User: What chemical problem does this site on the phage associated protein pose for a nanobody?

Reply: The site is mostly helical and mixes aromatic and aliphatic side chains with amides and acids. A binder has to cover the greasy parts while leaving the polar groups with partners or access to water. All structures and outcomes here come from computational prediction, with no assay behind them.

User: These are the sequences, numbered sequentially along each chain rather than by an antibody scheme.

Target: MKIDYINFFEQVVPDWMRESNVKMQEVGFNTEAYWQWANQSIVAICEKYGNDSLINGQFHLIWEWLEDKANGG

Starting nanobody: QVQLQESGGGLVQAGGSLRLSCAASGTLIMLPIVGWYRQAPGKERELVAGITTSSRTNYADSVKSRFTISRDNAKNTVYLQMNSLKPEDTAVYYCAARLSRAVDHYYWGQGTQVTVSS

Modelled complex:
């Protein structure tokens, strides 16, 4: 499988971040509905890329960052 | 749907070692916050060890220095290495995951029996 990593970082990640902001406004900040959506949407992306380690690693970092931001302070 | 599966349990002599594995089946590719719990007959279920997405760990005092929790994100698997096992470690061991510290819902495995004979 040949992965277009440039498109991943230029399009897929920014689009996900925008959708995440919309979802937070829709269902509320730091809610179960938000985190369930985040899990489902990230799994779909990671499966699309065949669970490539870079793709999965990037979303692990994003998840850690969001969870710390929501619950770390 | 998320399902967790434990493996690696069994019968071992005191002083021995076992390695438990917890893997997600279904669509969850992350194990964001994972804990190993154990329940001995007649006792309440207790947290043994926990690990976050960033591999921060915590341990119950009763297992500290003997048990090590670790994760392999490429395999979406969490491990519990149990060394210097004692009869009092005999229990059913469960792995559980939750998506965030703000989410009370846990996804549980069915458990694996660990029996430590003297």

Where does the binder sit at first?

Reply: In CDR1, its I29 lies against the target's V43 and C46, M30 against H60 and W63, and P32 against W63. S54 in CDR2 meets E64. In CDR3, L99 nestles among W35, Q36, N39 and W63, while R101 forms salt bridges with E67 and D68. Each candidate is compared with the template, meaning the best design so far. Mutations always refer to the binder.

User: What happens with M30F, S54R and Y106R?

Reply: Computed binding goes up, and this becomes the template. F30 keeps methionine's contacts with the target's H60 and W63 and adds F59, a plausible setting for an aromatic ring. R54 trades serine's contact with E64 for a salt bridge to D68. Position 106 in CDR3 makes no lasting contact either way. The mutations arrive together, so none can take the credit alone.

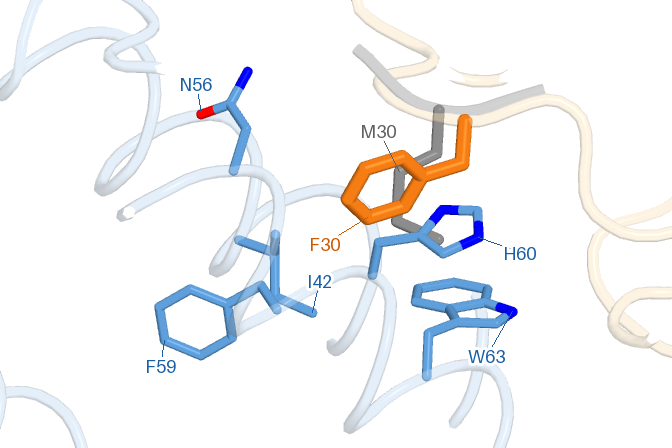
M30F near the target's F59, H60 and W63, with the old side chain gray, the new one orange and target residues blue. The close-ups each come from a single predicted structure, whose polar contacts are dashed; the description keeps to bonds found in a majority of the models.

User: And P32Y in CDR1?

Reply: It raises computed binding and is carried forward. Proline rested on the target's W63, whereas tyrosine can donate and accept hydrogen bonds and forms one with N39. The pose also shifts: the binder's L28 settles onto V43 and C46, and F30 reaches N56. The benefit may come from that rearrangement as well as the new bond.

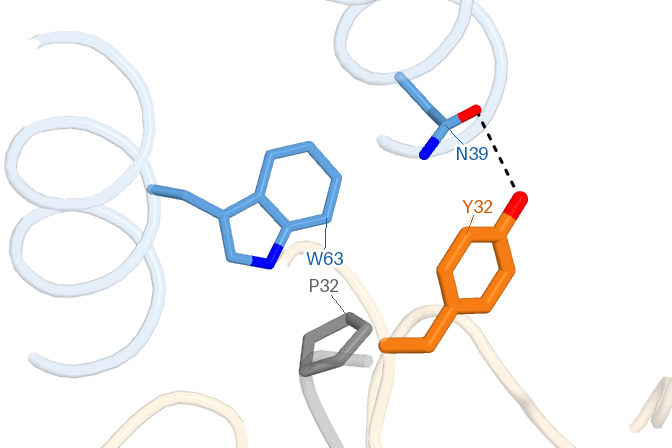
P32Y with the target's N39 and W63.

User: What about Y32I with S100T in CDR3?

Reply: Computed binding goes down, so the template stands. Isoleucine has no polar group to replace tyrosine's bond to the target's N39 and makes no steady contact. T100 keeps serine's contact with W35 and adds E67, but the binder's T53 loses its hold on W63 and E67. These losses probably outweigh the gains, though the mutations cannot be separated.

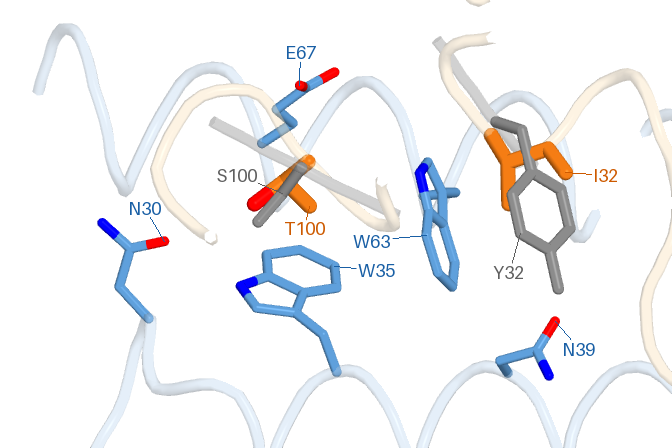
S100T and Y32I with the target's W35, N39, W63 and E67.

User: Suppose CDR3 takes S100L, R101T and A102Q.

Reply: Computed binding holds level, and the template is kept. L100 leaves the target's W35 for E67, while T101 takes up W35. The arginine it replaces only grazes N71 in this template, and position 102 swaps a faint touch on N30 for one on E32. This stretch seems to tolerate some reshuffling.

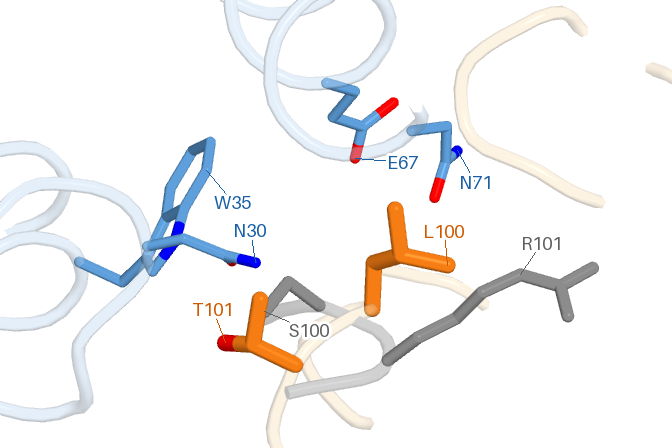
R101T and S100L with the target's W35, E67 and N71.

User: How does a candidate with F30Y, T53Y and L99Y fare?

Reply: Computed binding drops sharply, and it is set aside. Y30 stays on the target's H60 and hydrogen-bonds to the backbone of N56. Y53 gains E64 and a bond to N71, but gives up threonine's contact with W63 and its bond to E67. Y99 keeps only N39, losing leucine's W35, Q36 and W63. New hydrogen bonds apparently fail to repay the lost packing against the tryptophans.

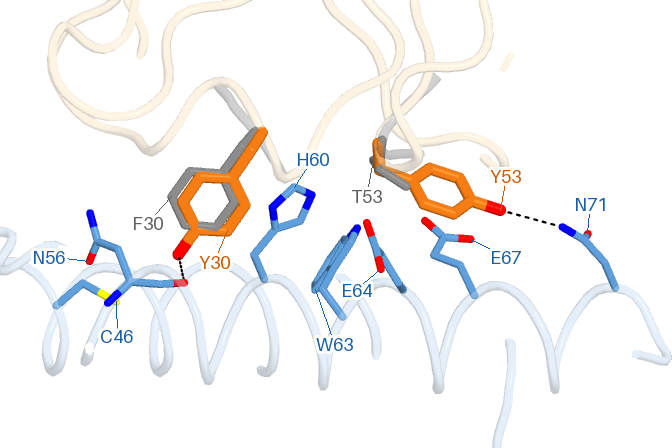
T53Y and F30Y with the target's N56, H60, W63, E67 and N71.

User: What do R98K and R101S do in CDR3?

Reply: They take computed binding up, and both join the template. The contacts do not explain why: neither residue at 98 engages the target steadily, and serine at 101 brushes N71 just as arginine did.

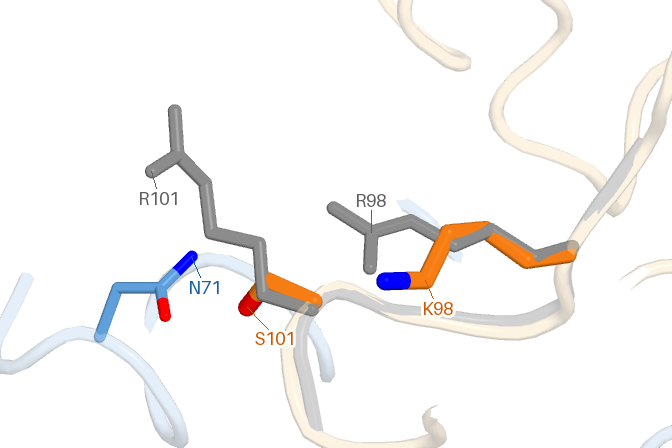
R101S and R98K with the target's N71.

User: And I33A in CDR1?

Reply: There is no real change in computed binding, so it is not adopted. Isoleucine scarcely reaches the target's E67, and alanine makes no steady contact. Elsewhere, the binder's A102 gains N30 while V103 loses W35. The larger side chain seems to add little.

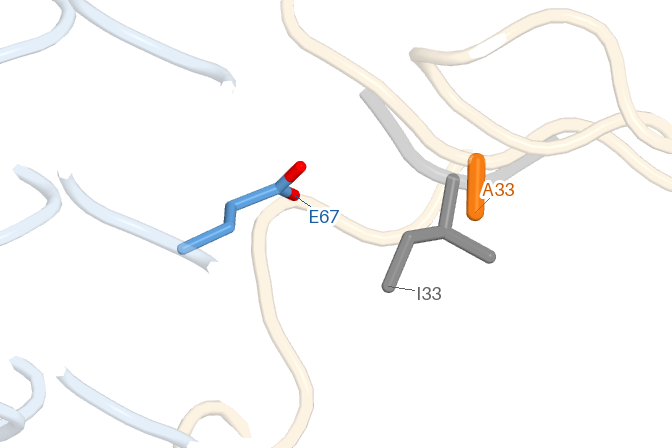
I33A with the target's E67.

User: What comes of F30L, L31T and R54S?

Reply: Computed binding falls steeply, leaving the template in place. The binder's L31 had packed against the target's N39, I42 and W63, with a backbone hydrogen bond to W63. In a shifted pose, the smaller, more polar T31 sits by N56 and H60 instead, and L30 leaves H60 for V43 and C46. S54 loses arginine's salt bridges to E64 and D68, and Y32's bond to N39 disappears. With so much disturbed, no single mutation can be blamed.

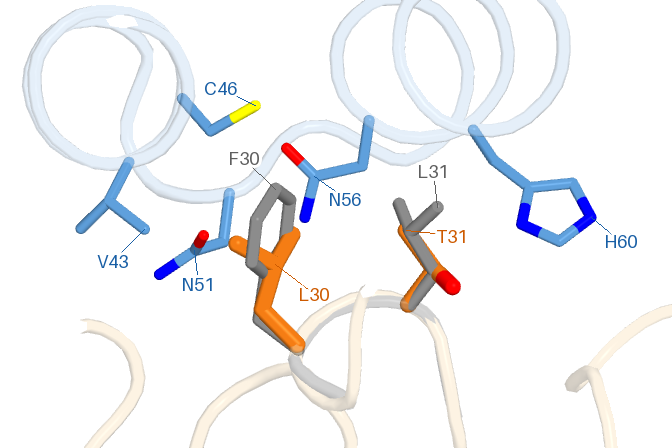
L31T and F30L with the target's V43, C46, N56 and H60, the old binder laid onto the new pose.

User: Does D104P in CDR3 make a difference?

Reply: Computed binding stays about where it was, and so does the template. Proline removes a negative charge and restricts the backbone, but neither residue has a lasting contact with the target.

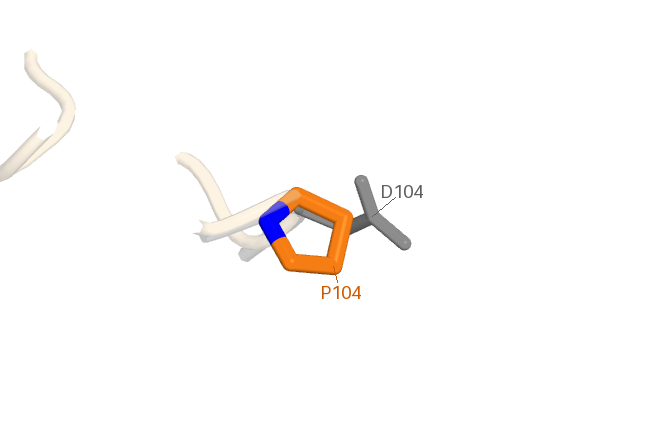
D104P, with no target residue close enough to be drawn.

User: How about L28P with F30Y?

Reply: Computed binding goes far down, and the pair is dropped. In the template, L28 covers the target's V43 and C46, and F30 lies against N56 and H60. The candidate has no reliable predicted pose, so its contacts cannot be described. Proline might distort CDR1 and uncover that hydrophobic patch, or tyrosine's hydroxyl might fit poorly.

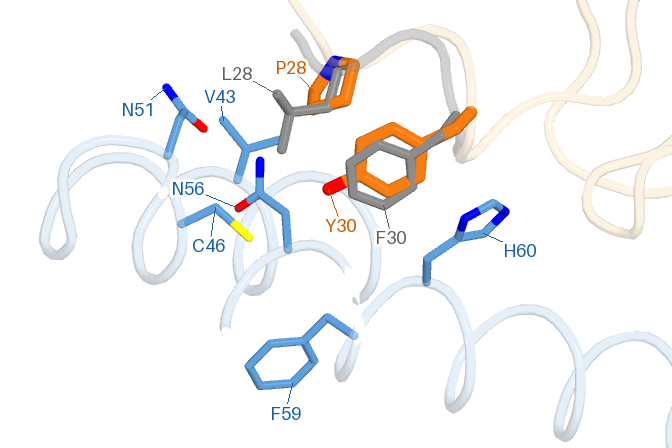
F30Y and L28P with the target's V43, C46, N56 and H60.

User: And L31R with V103I?

Reply: The result is a large fall in computed binding, and neither is kept. L31 normally sits among the target's N39, I42 and W63, and V103 in CDR3 against E32 and W35. The prediction cannot place this candidate with confidence. A long, charged side chain in leucine's largely nonpolar niche is the likelier cause, but it is not isolated.

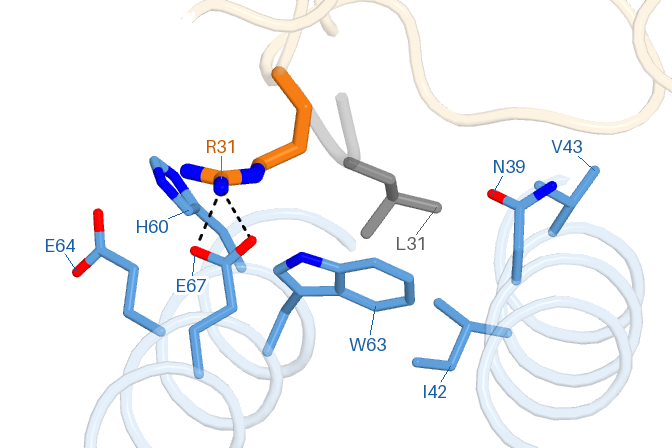
L31R with the target's N39, I42 and W63.

User: What happens with L31M, T53Y and L99F?

Reply: Computed binding declines, so the template is unchanged. M31 preserves leucine's contacts with the target's N39, I42 and W63, and F99 preserves those with W35, Q36, N39 and W63. Y53 adds E64 but lacks threonine's hydrogen bond to E67, although the binder's S100 gains one. The contacts offer no clear cause, and touching the same residues need not mean fitting them as well.

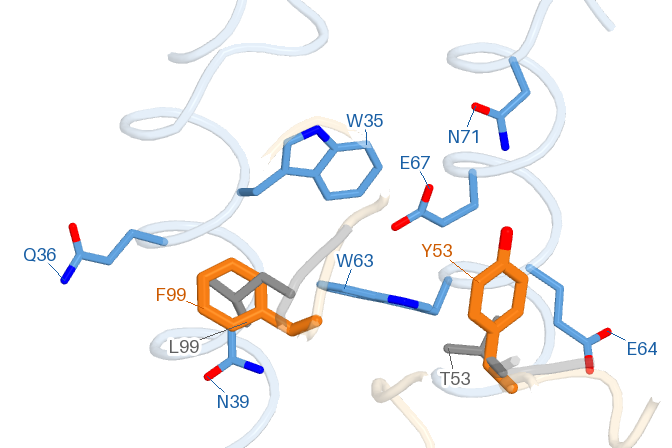
T53Y and L99F with the target's W35, Q36, N39, W63 and E67.

User: What does F30L do by itself?

Reply: It sends computed binding down, and F30 stays. Leucine still packs against the target's H60 and adds a backbone hydrogen bond to it, but loses N56. Phenylalanine's broad, flat ring probably spans this surface better than a shorter, branched chain.

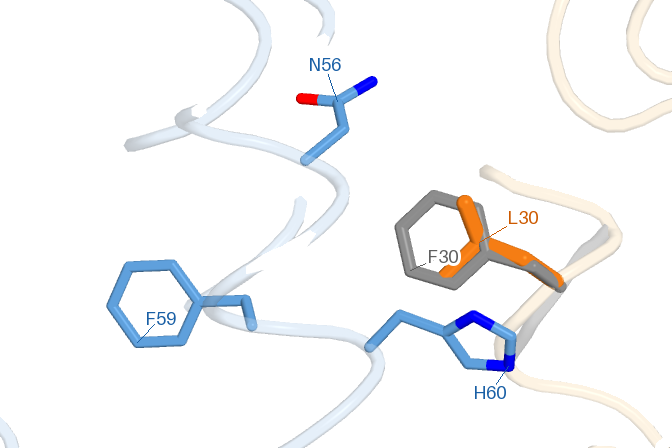
F30L with the target's N56, F59 and H60.

User: What if I33A, R54H and D104P are combined?

Reply: Computed binding rises, making this the template. H54 stays against the target's E64 and replaces arginine's salt bridges with a hydrogen bond to D68. A33 makes no steady contact, and P104 just grazes E32. The binder's A102 gains T31, while V103 loses W35. Since I33A and D104P were each neutral alone, histidine is the likeliest contributor, though the mutations could act together.

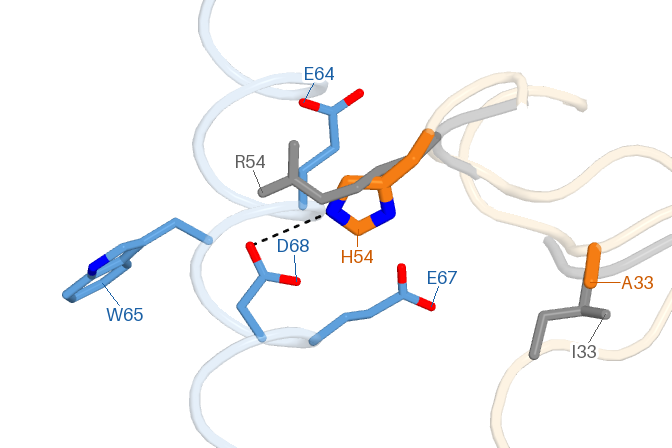
R54H and I33A with the target's E64, E67 and D68.

User: And H54R with P104V?

Reply: Down goes computed binding, and the template keeps H54 and P104. Arginine restores the salt bridges to the target's E64 and D68 and bonds to the backbone of E64, while V104 loses proline's faint touch on E32. Exposed salt bridges can yield little once desolvation and lost flexibility are paid for, which may favor compact histidine. P104V could also contribute to the decline.

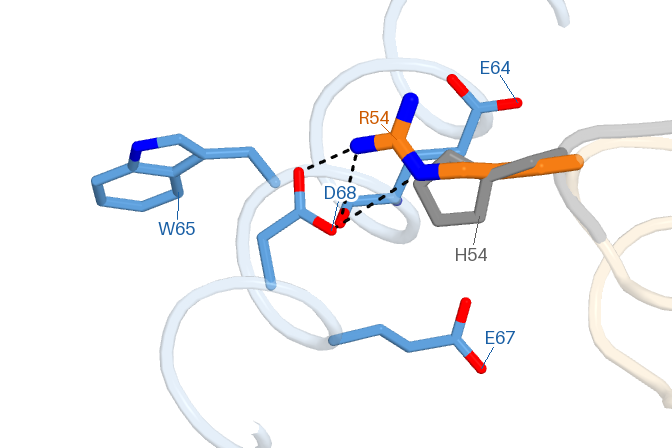
H54R with the target's E64, E67 and D68.

User: What about L31Y?

Reply: Computed binding plunges, and L31 is retained. Leucine fits against the target's N39, I42 and W63, whereas tyrosine yields no dependable pose. This mutation stands alone, so the loss traces to position 31. The niche probably cannot accommodate a bulky, rigid ring with a polar tip.

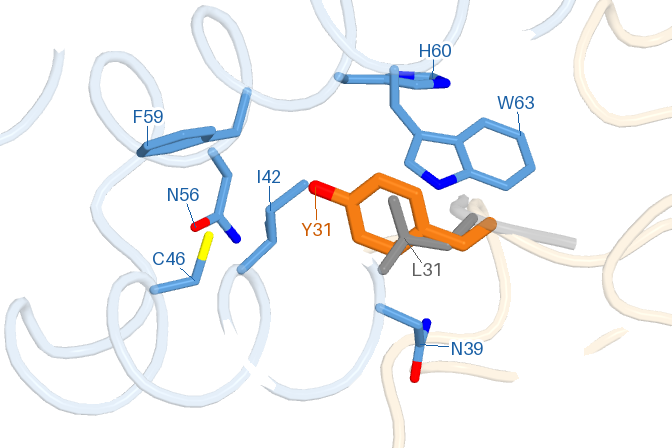
L31Y with the target's N39, I42, F59 and W63.

User: Which design comes out best overall?

Reply: The one carrying M30F, P32Y, I33A, S54H, R98K, R101S, D104P and Y106R. Its computed binding is far above that of the starting nanobody, and its interface is predicted with confidence.

Final nanobody: QVQLQESGGGLVQAGGSLRLSCAASGTLIFLYAVGWYRQAPGKERELVAGITTHSRTNYADSVKSRFTISRDNAKNTVYLQMNSLKPEDTAVYYCAAKLSSAVPHRYWGQGTQVTVSS

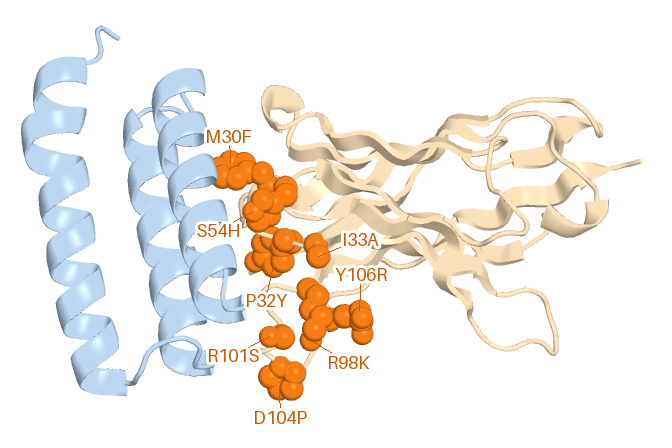
The final complex, with the target pale blue, the binder pale orange and side chains that differ from the start as orange spheres.

User: So what does this target want from a binder?

Reply: The predictions favor a closely fitted, hydrophobic CDR1: L28 over the target's V43 and C46, F30 against N56 and H60, and L31 among N39, I42 and W63. Beside them, Y32 supplies a hydrogen bond to N39. Single mutations give the clearest support for phenylalanine over leucine at 30, leucine over tyrosine at 31, and tyrosine over proline at 32.

Evidence from combined mutations points to compact polar residues in CDR2, with T53 bonding to the target's H60 and E67, and H54 to D68. It also favors L99 in CDR3, against W35, Q36, N39 and W63. Binder positions 33 and 100 to 102 look more forgiving.

The predictions argue against bulk at 31 and, less directly, against charge or a small polar residue there, proline at 28, tyrosine at 30 or 53, and aromatics at 99. They give no reason to meet every target acid with arginine, and extra hydrogen bonds do not appear to make up for lost hydrophobic packing.